User: The target is an ECF-subfamily RNA polymerase sigma-70 factor from the Bacteroidota/Chlorobiota group.

Target sequence: MTYTREEKYKIFNEELLPHADAMYNSALRLTLDEDDAKDLVQETYLKAFRFLDSFQQGTNAKAWLFRILKNSFINNFRKKSKEPAKIDYQEVESFYNSDEADNSRLSVTTDLRSETVHDKIGDEVANALNSLPVDFRIVIILCDIEGFTYEEMSKILDIPIGTVRSRLHRARNLLKEKLHDYAKKMGYLKNA

Starting binder: MKTKRERQSSLKKRALELSKKYAEDPKKQAAALFFRIMAGLLEEFGNFKSVEELEERFDEVYE

Structure prediction before any mutation:
């Protein structure tokens, strides 16, 4: 399928962009970092536009987008695991902080710190999701947060539907134990 | 006396109601997710251990 440039712009704006909030919410829960989530969403939509000729109108646009999101996340995760990112911005941060020593004190207004990722989704949700293997985290997000059917998940993840069911079962059991421990610590549970 | 199947159906419905209630509170998102996945476990597998475990945790989380 080859779309004209005008058709691509229309499909992108009308069928893809409306899912941006869902894409961001899922990216945040996958990456557990607000800047990484924003980068992942931007990367996803850039790829979606670039490869729009692969999208079949009349099919599930949200599932197609989530397939791109998942592939991009997995690719980025593999790069970090194989090459733990020699990032020099630790030195840049030191240099950057010395520039702020110009009596500007703007960085002292750290009120924005209260809006971290953990403040947005809760420390224990973030910790529980972080404790899951990536393959398990993805199925929880797709099913229990985004509400995809098992058939849709099978297509998004390129795995048999039986694997979706078994993986989701295992992921839910792991997450249940983690979230139950949180509920006890925070006083949601009462001793009889 | 409710049958096991009737208890399971009742507990699933209650778990979904609690999940929706807690989802409205930004501070209770962990509880919302907990009950969402418990409802899913009850729906998909109907496990005896799952029903008994859920009943115990409901007694602990009634507020």
């Amino acid at each position: 399928m080859t779309y004209t440039r005008e058709e691509k712009y229309k499909i992108f704006n009308e069928e893809l962009l409306p899912h941006a909030d869902a894409m961001y919410n899922s990216a945040l829960r996958l990456t557990l970092d607000e800047d990484d989530a924003k980068d992942l969403v931007q990367e996803t939509y850039l790829k979606a536009f670039r490869f729009l000729d692969s999208f079949q109108q009349g099919t599930n646009a949200k599932a197609w987008l989530f397939r791109i999101l998942k592939n991009s996340f997995i690719n980025n995760f593999r790069k970090k695991s194989k090459e733990p990112a020699k990032i020099d911005y630790q030195e840049v941060e030191s240099f950057y902080n010395s520039d702020e020593a110009d009596n500007s004190r703007l960085s002292v207004t750290t009120d924005l710190r209260s809006e971290t990722v953990h403040d947005k989704i809760g420390d224990e949700v973030a910790n529980a999701l972080n404790s899951l293997p990536v393959d398990f985290r993805i199925v929880i997000i797709l099913c229990d947060i985004e509400g995809f059917t098992y058939e849709e998940m099978s297509k998004i993840l390129d795995i048999p539907i039986g694997t979706v069911r078994s993986r989701l079962h295992r992921a839910r059991n792991l997450l249940k134990e983690k979230l139950h421990d949180y509920a006890k610590k925070m006083g949601y549970l009462k001793n009889a | 006396m409710k049958t096991k199947r009737e208890r399971q159906s009742s507990l699933k419905k209650r778990a979904l109601e609690l999940s929706k209630k807690y989802a409205e509170d930004p501070k209770k998102q962990a509880a919302a997710l907990f009950f969402r996945i418990m409802a899913g476990l009850l729906e998909e597998f109907g496990n005896f251990k799952s029903v008994e475990e859920l009943e115990e945790r409901f007694d602990e989380v009634y507020e």

Expert: All structures and outcomes here are computed from predictions of the binding interface, not measured.

User: What does K28V/Q29F/I37N do to the binder?

Expert: It is predicted to be very damaging, leaving no reliable bound arrangement. Binder K28 originally rests against target Y188, Q29 grazes the target, and I37 in helix 2 nestles among target D144, R172, L175 and K176. Polar asparagine may replace that hydrophobic packing poorly, though any of the swaps could contribute.

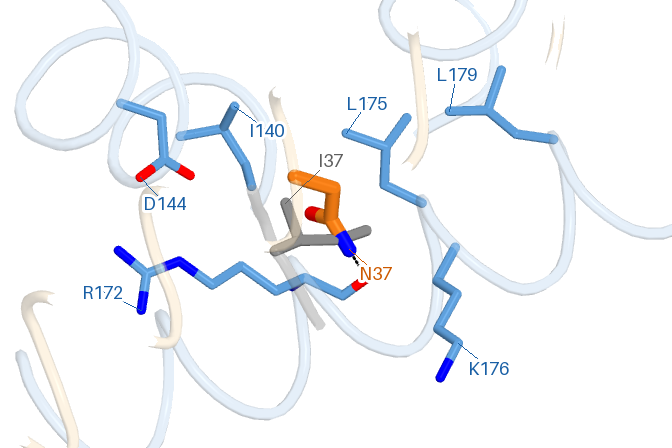
I37N near target D144, R172, L175 and K176, with the old side chain gray, the new one orange and target residues blue. Each close-up shows one of several predicted models, with close polar atoms joined by dashes; the text goes by what most predictions agree on, which may be fewer bonds.

User: What about I37Y alone?

Expert: It underperforms the starting design in silico, and its placement is uncertain. Tyrosine's ring may be too bulky for the space isoleucine fills between target D144 and L175.

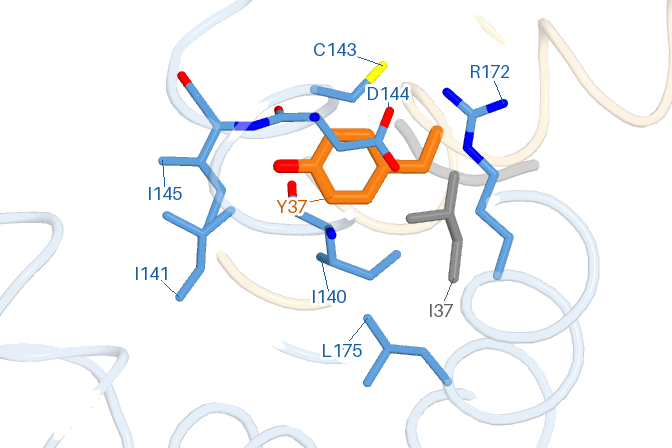
I37Y overlaid on the earlier pose, near target D144, R172 and L175.

User: And R57Q?

Expert: This is expected to reduce affinity sharply. Binder R57, in helix 3, forms a salt bridge with target E177 and both packs against and hydrogen-bonds to target H180. Shorter, neutral glutamine cannot keep the charge pairing, but the model offers no dependable complex to establish that as the cause.

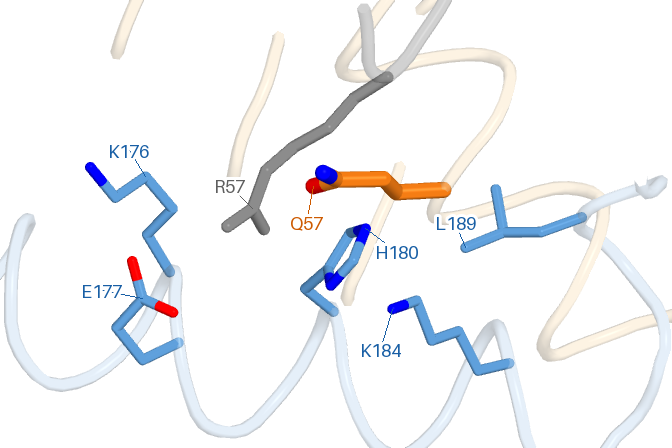
R57Q overlaid on the earlier pose, near target E177 and H180.

User: How does I37V/E44F/R57V fare?

Expert: It is far less likely to bind, by the model, and finds no convincing position. Besides shortening residue 37, it removes the charges pairing binder E44 with target R165 and binder R57 with target E177. The individual effects cannot be separated.

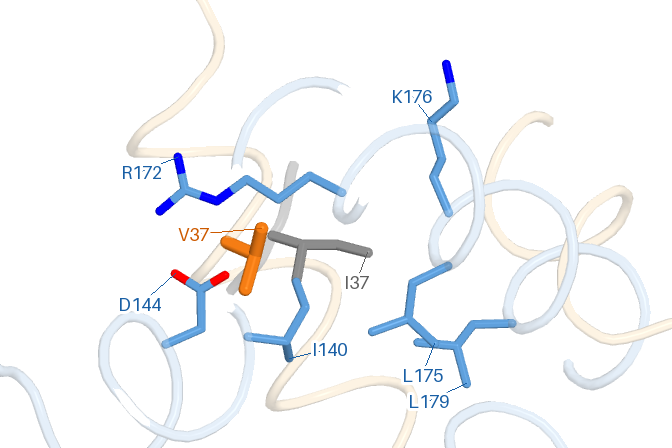
I37V overlaid on the earlier pose, near target R172, L175 and K176.

User: What happens with A30L/E53Q/E60Y?

Expert: The modelled interface deteriorates, so the starting sequence remains the working design. Binder A30 lies at the edge of contact, E53 pairs with target K176, and E60 meets target L189 and K190. Added bulk or lost charge could matter, but the new geometry is too uncertain to tell.

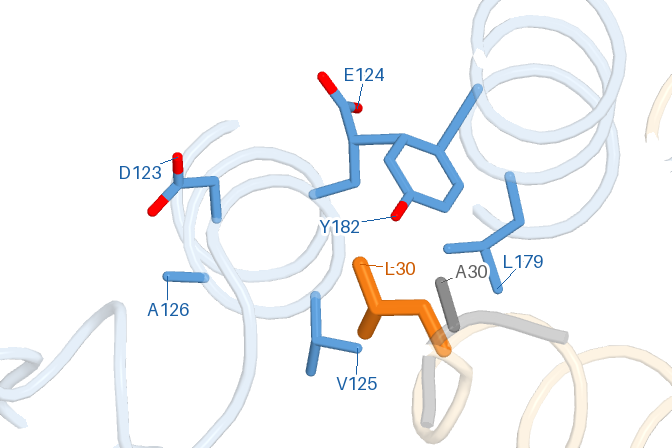
A30L overlaid on the earlier pose, near target E124, V125 and L179.

User: What about F45A?

Expert: The modelled interface improves greatly, and this becomes the working design. Binder F45, in the loop after helix 2, leans on target H169, whereas alanine makes no lasting contact. Binder E53 also loses its salt bridge to target K176, and binder R57 its hydrogen bond to target H180. These losses do not explain the gain; perhaps the ring hinders the helix from seating well.

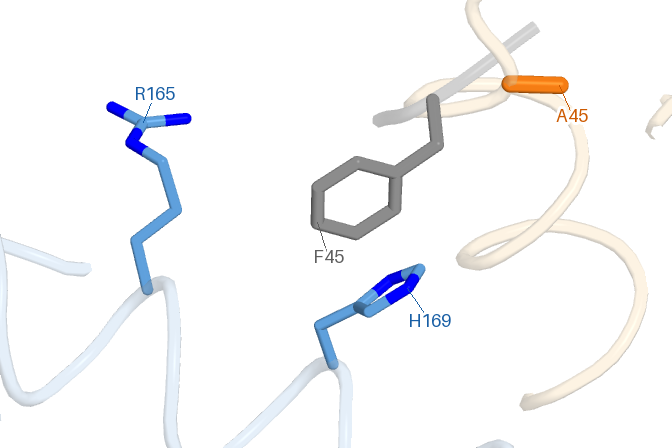
F45A near target R165 and H169.

User: What does E17Q/S50E/V51I do on that background?

Expert: It is predicted to be advantageous, and all three swaps carry forward. Binder S50 in helix 3 has no stable partner, but the longer glutamate reaches target H169 with a hydrogen bond. Binder positions 17 and 51 lack steady target contacts before and after, making E50 a plausible, though unisolated, contributor.

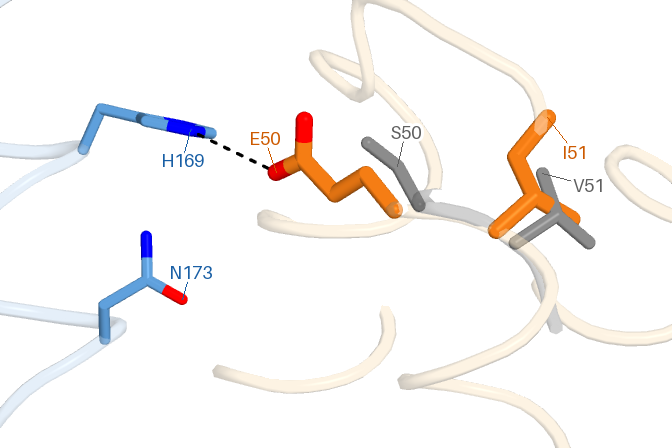
S50E and V51I with target H169 and N173.

User: And A31I/I37V/D59E?

Expert: This is expected to enhance affinity, and it becomes the working design. Binder I31 keeps alanine's contact with target Y188 while offering more hydrophobic surface. The smaller binder V37 retains target R172 and K176 but gives up D144 and L175. Binder residue 59 goes from brushing target K190 to making a backbone hydrogen bond with it. The gain belongs to the set.

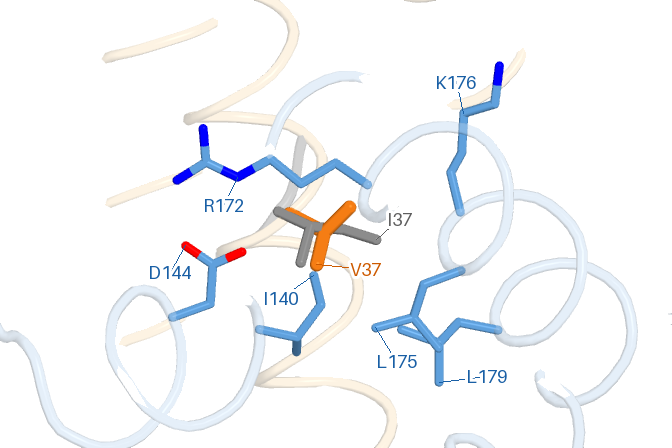
I37V among target D144, R172, L175 and K176.

User: How about L33F/E60T/V61W?

Expert: It underperforms badly in silico, with no trustworthy placement. Binder L33 sits against target D144, I145, L175 and L179, binder E60 hydrogen-bonds to target H180 and K190, and binder V61 touches target L189. The larger rings may crowd these sites, or threonine may fall short of H180.

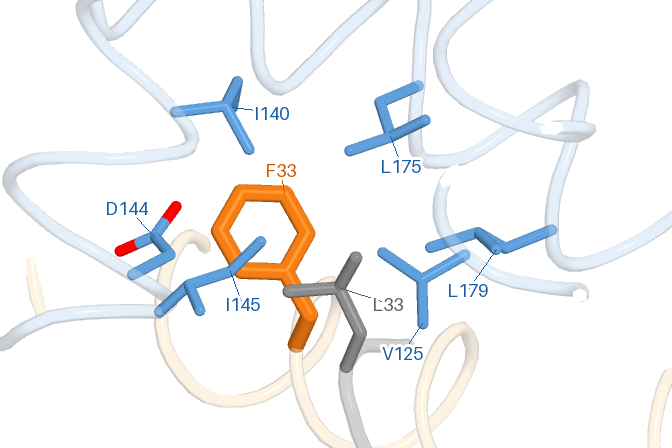
L33F overlaid on the earlier pose, near target I145, L175 and L179.

User: What does E44Y do?

Expert: The modelled interface deteriorates markedly. Binder E44 hydrogen-bonds to target Y150 and forms a salt bridge with target R165, while tyrosine merely lies against Y150. As a lone swap, this suggests that the site favors a carboxylate over aromatic packing.

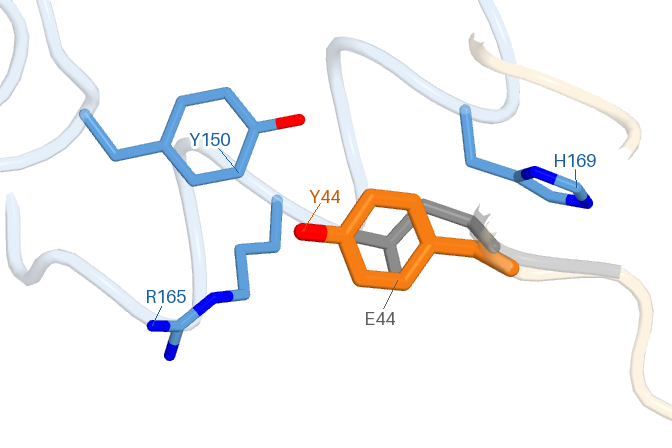
E44Y beside target Y150 and R165.

User: And F34P/R36S/L41F?

Expert: The variant is much less likely to bind, by the model, which cannot place it reliably. Binder F34 covers target L179 and H180, binder R36 pairs with target D144, and binder L41 fits among target H169, R172, N173 and K176. All three sites change, and proline may also distort helix 2.

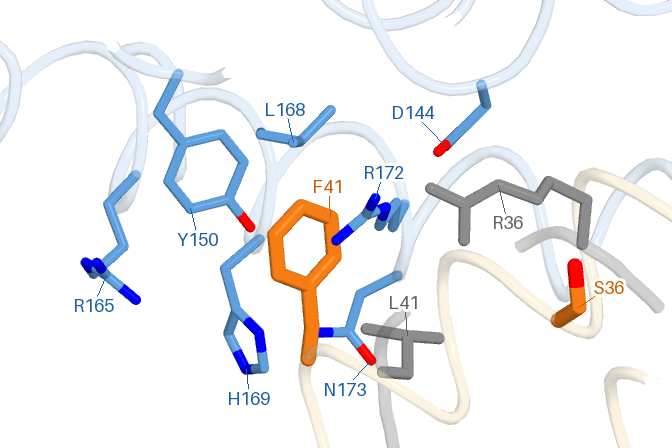
L41F and R36S overlaid on the earlier pose, near target D144, H169 and R172.

User: What comes of A30Y/I31L/V61S?

Expert: It is predicted to be severely damaging, and the binder shifts. Its residue 30 leaves target E124 and Y182 for G122, V125 and A126, adding a hydrogen bond to target R29. Binder residue 31 trades target Y188 for I121, residue 61 leaves target L189, and the tail loses its backbone bonds to target Y188 and K190. Tyrosine may not fit where alanine sits, though it is not tested alone.

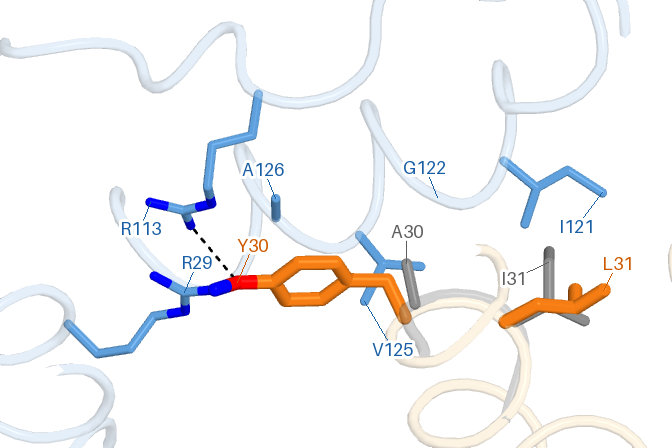
A30Y and I31L near target R29, I121 and V125, with the old binder overlaid on the new pose.

User: What about reverting three positions with I31A/E50S/E59D?

Expert: That is expected to reduce affinity substantially. These binder positions lose their respective contacts with target Y188, H169 and K190, and binder E60 loses its backbone bond to K190 too. This supports the joint value of I31, E50 and E59 without ranking them.

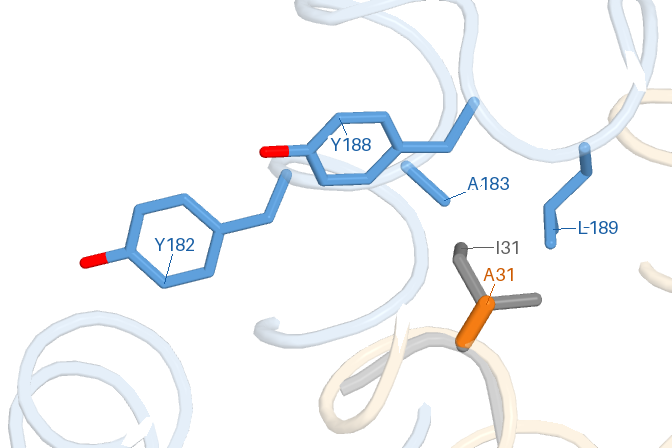
I31A near target Y182, Y188 and L189.

User: And I31L/E44G/E50S?

Expert: It strongly underperforms in silico, yielding no credible complex. It reshapes the side chain facing target Y188 and removes the glutamates that engage target Y150, R165 and H169. Losing those polar links is a likely factor, and glycine may also loosen the helix.

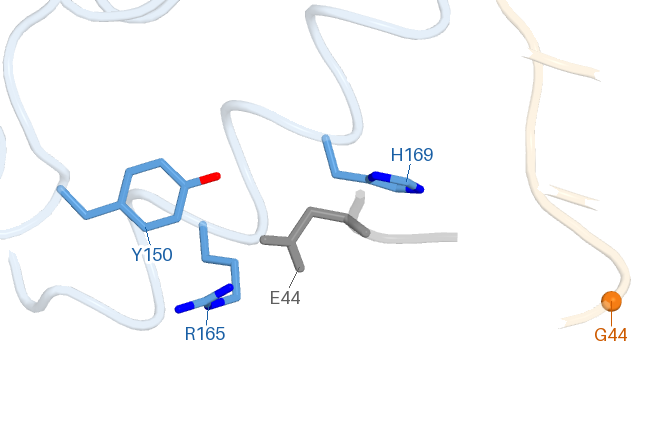
E44G overlaid on the earlier pose, near target Y150 and R165.

User: How does K28E/L33F/R57V compare?

Expert: It is predicted to be tolerated, about level with the working design, and is not kept. Binder E28 settles against target Y188, which lysine only skims, and F33 keeps leucine's partners while adding target V125. Binder V57 still touches target H180 but cannot pair with E177. Binder R36 exchanges its salt bridge with target D144 for a hydrogen bond to that residue's backbone. Gains may offset losses, so neither F33 nor the loss of R57 is always harmful.

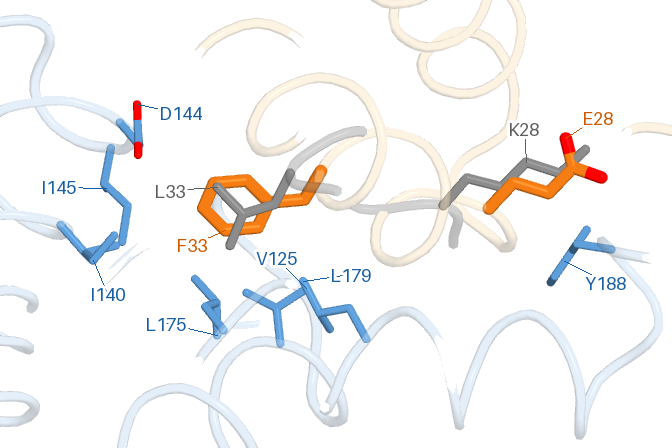
L33F and K28E with target V125, I145, L179 and Y188.

User: What about I31Y/R36L/E60I?

Expert: This is expected to reduce affinity greatly, and no clear binding mode emerges. Leucine cannot reproduce binder R36's salt bridge to target D144, nor isoleucine binder E60's hydrogen bond to target H180. Tyrosine might also crowd target Y188.

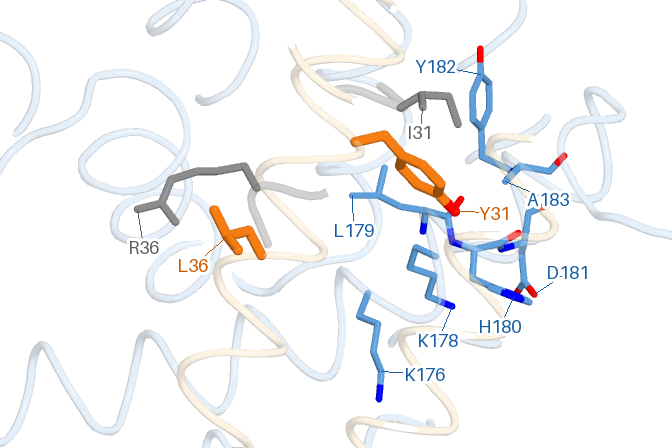
I31Y and R36L overlaid on the earlier pose, with target L179, H180 and Y182.

User: And E63Q?

Expert: The modelled interface is essentially unchanged, and the working design stays. Neither side chain at the binder's C-terminus holds a target contact, which probably explains why removing the charge matters little.

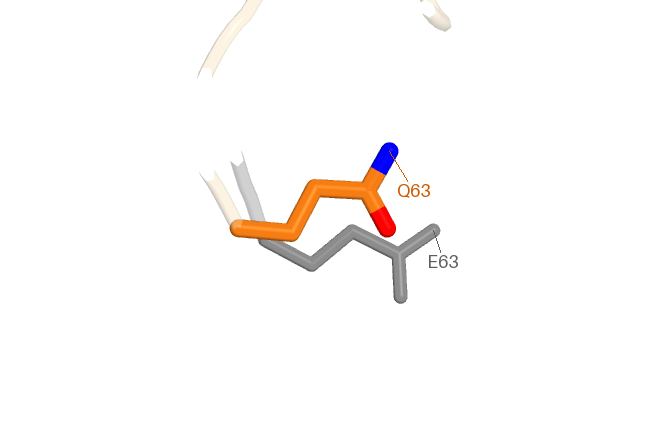
E63Q, with no target residue close enough to draw.

User: Which design is best overall?

Expert: The one carrying E17Q/A31I/I37V/F45A/S50E/V51I/D59E, which far outperforms the start in silico and has a confidently predicted interface.

Final binder: MKTKRERQSSLKKRALQLSKKYAEDPKKQAIALFFRVMAGLLEEAGNFKEIEELEERFEEVYE

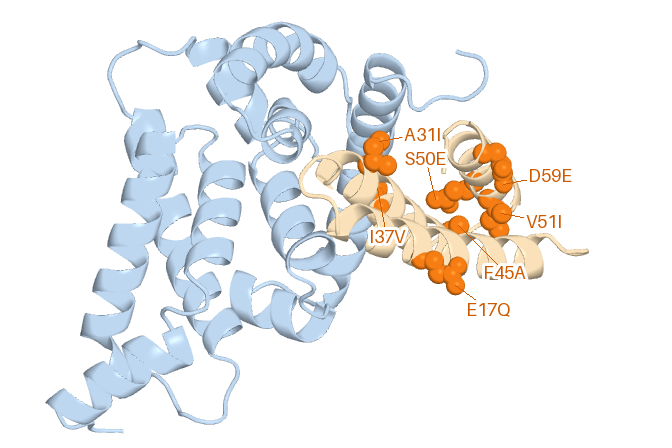
The final complex, with the target pale blue, the binder pale orange and side chains differing from the start as orange spheres.

User: What does this target want from a binder?

Expert: The predictions favor a hydrophobic face on binder helix 2: I31 against target Y188, L33 and F34 around target L179, and V37, M38 and L41 along target K176. Charged binder residues flank it, with E44 meeting target Y150 and R165, and R36 meeting target D144. Of these two, E44 has the more direct support.

From helix 3 onward, they favor binder E50 and E60 hydrogen-bonding to target H169 and H180, respectively, and binder residues 59 to 62 lying along the target's Y188 to K190 loop, held partly by backbone bonds. Binder R57 pairs with target E177, though it is replaceable in one combination.

The predictions also prefer alanine over phenylalanine at binder position 45. They disfavor tyrosine at 37 or 44 and, on evidence from combined swaps only, bulk at 30 and proline or glycine substitutions within helix 2.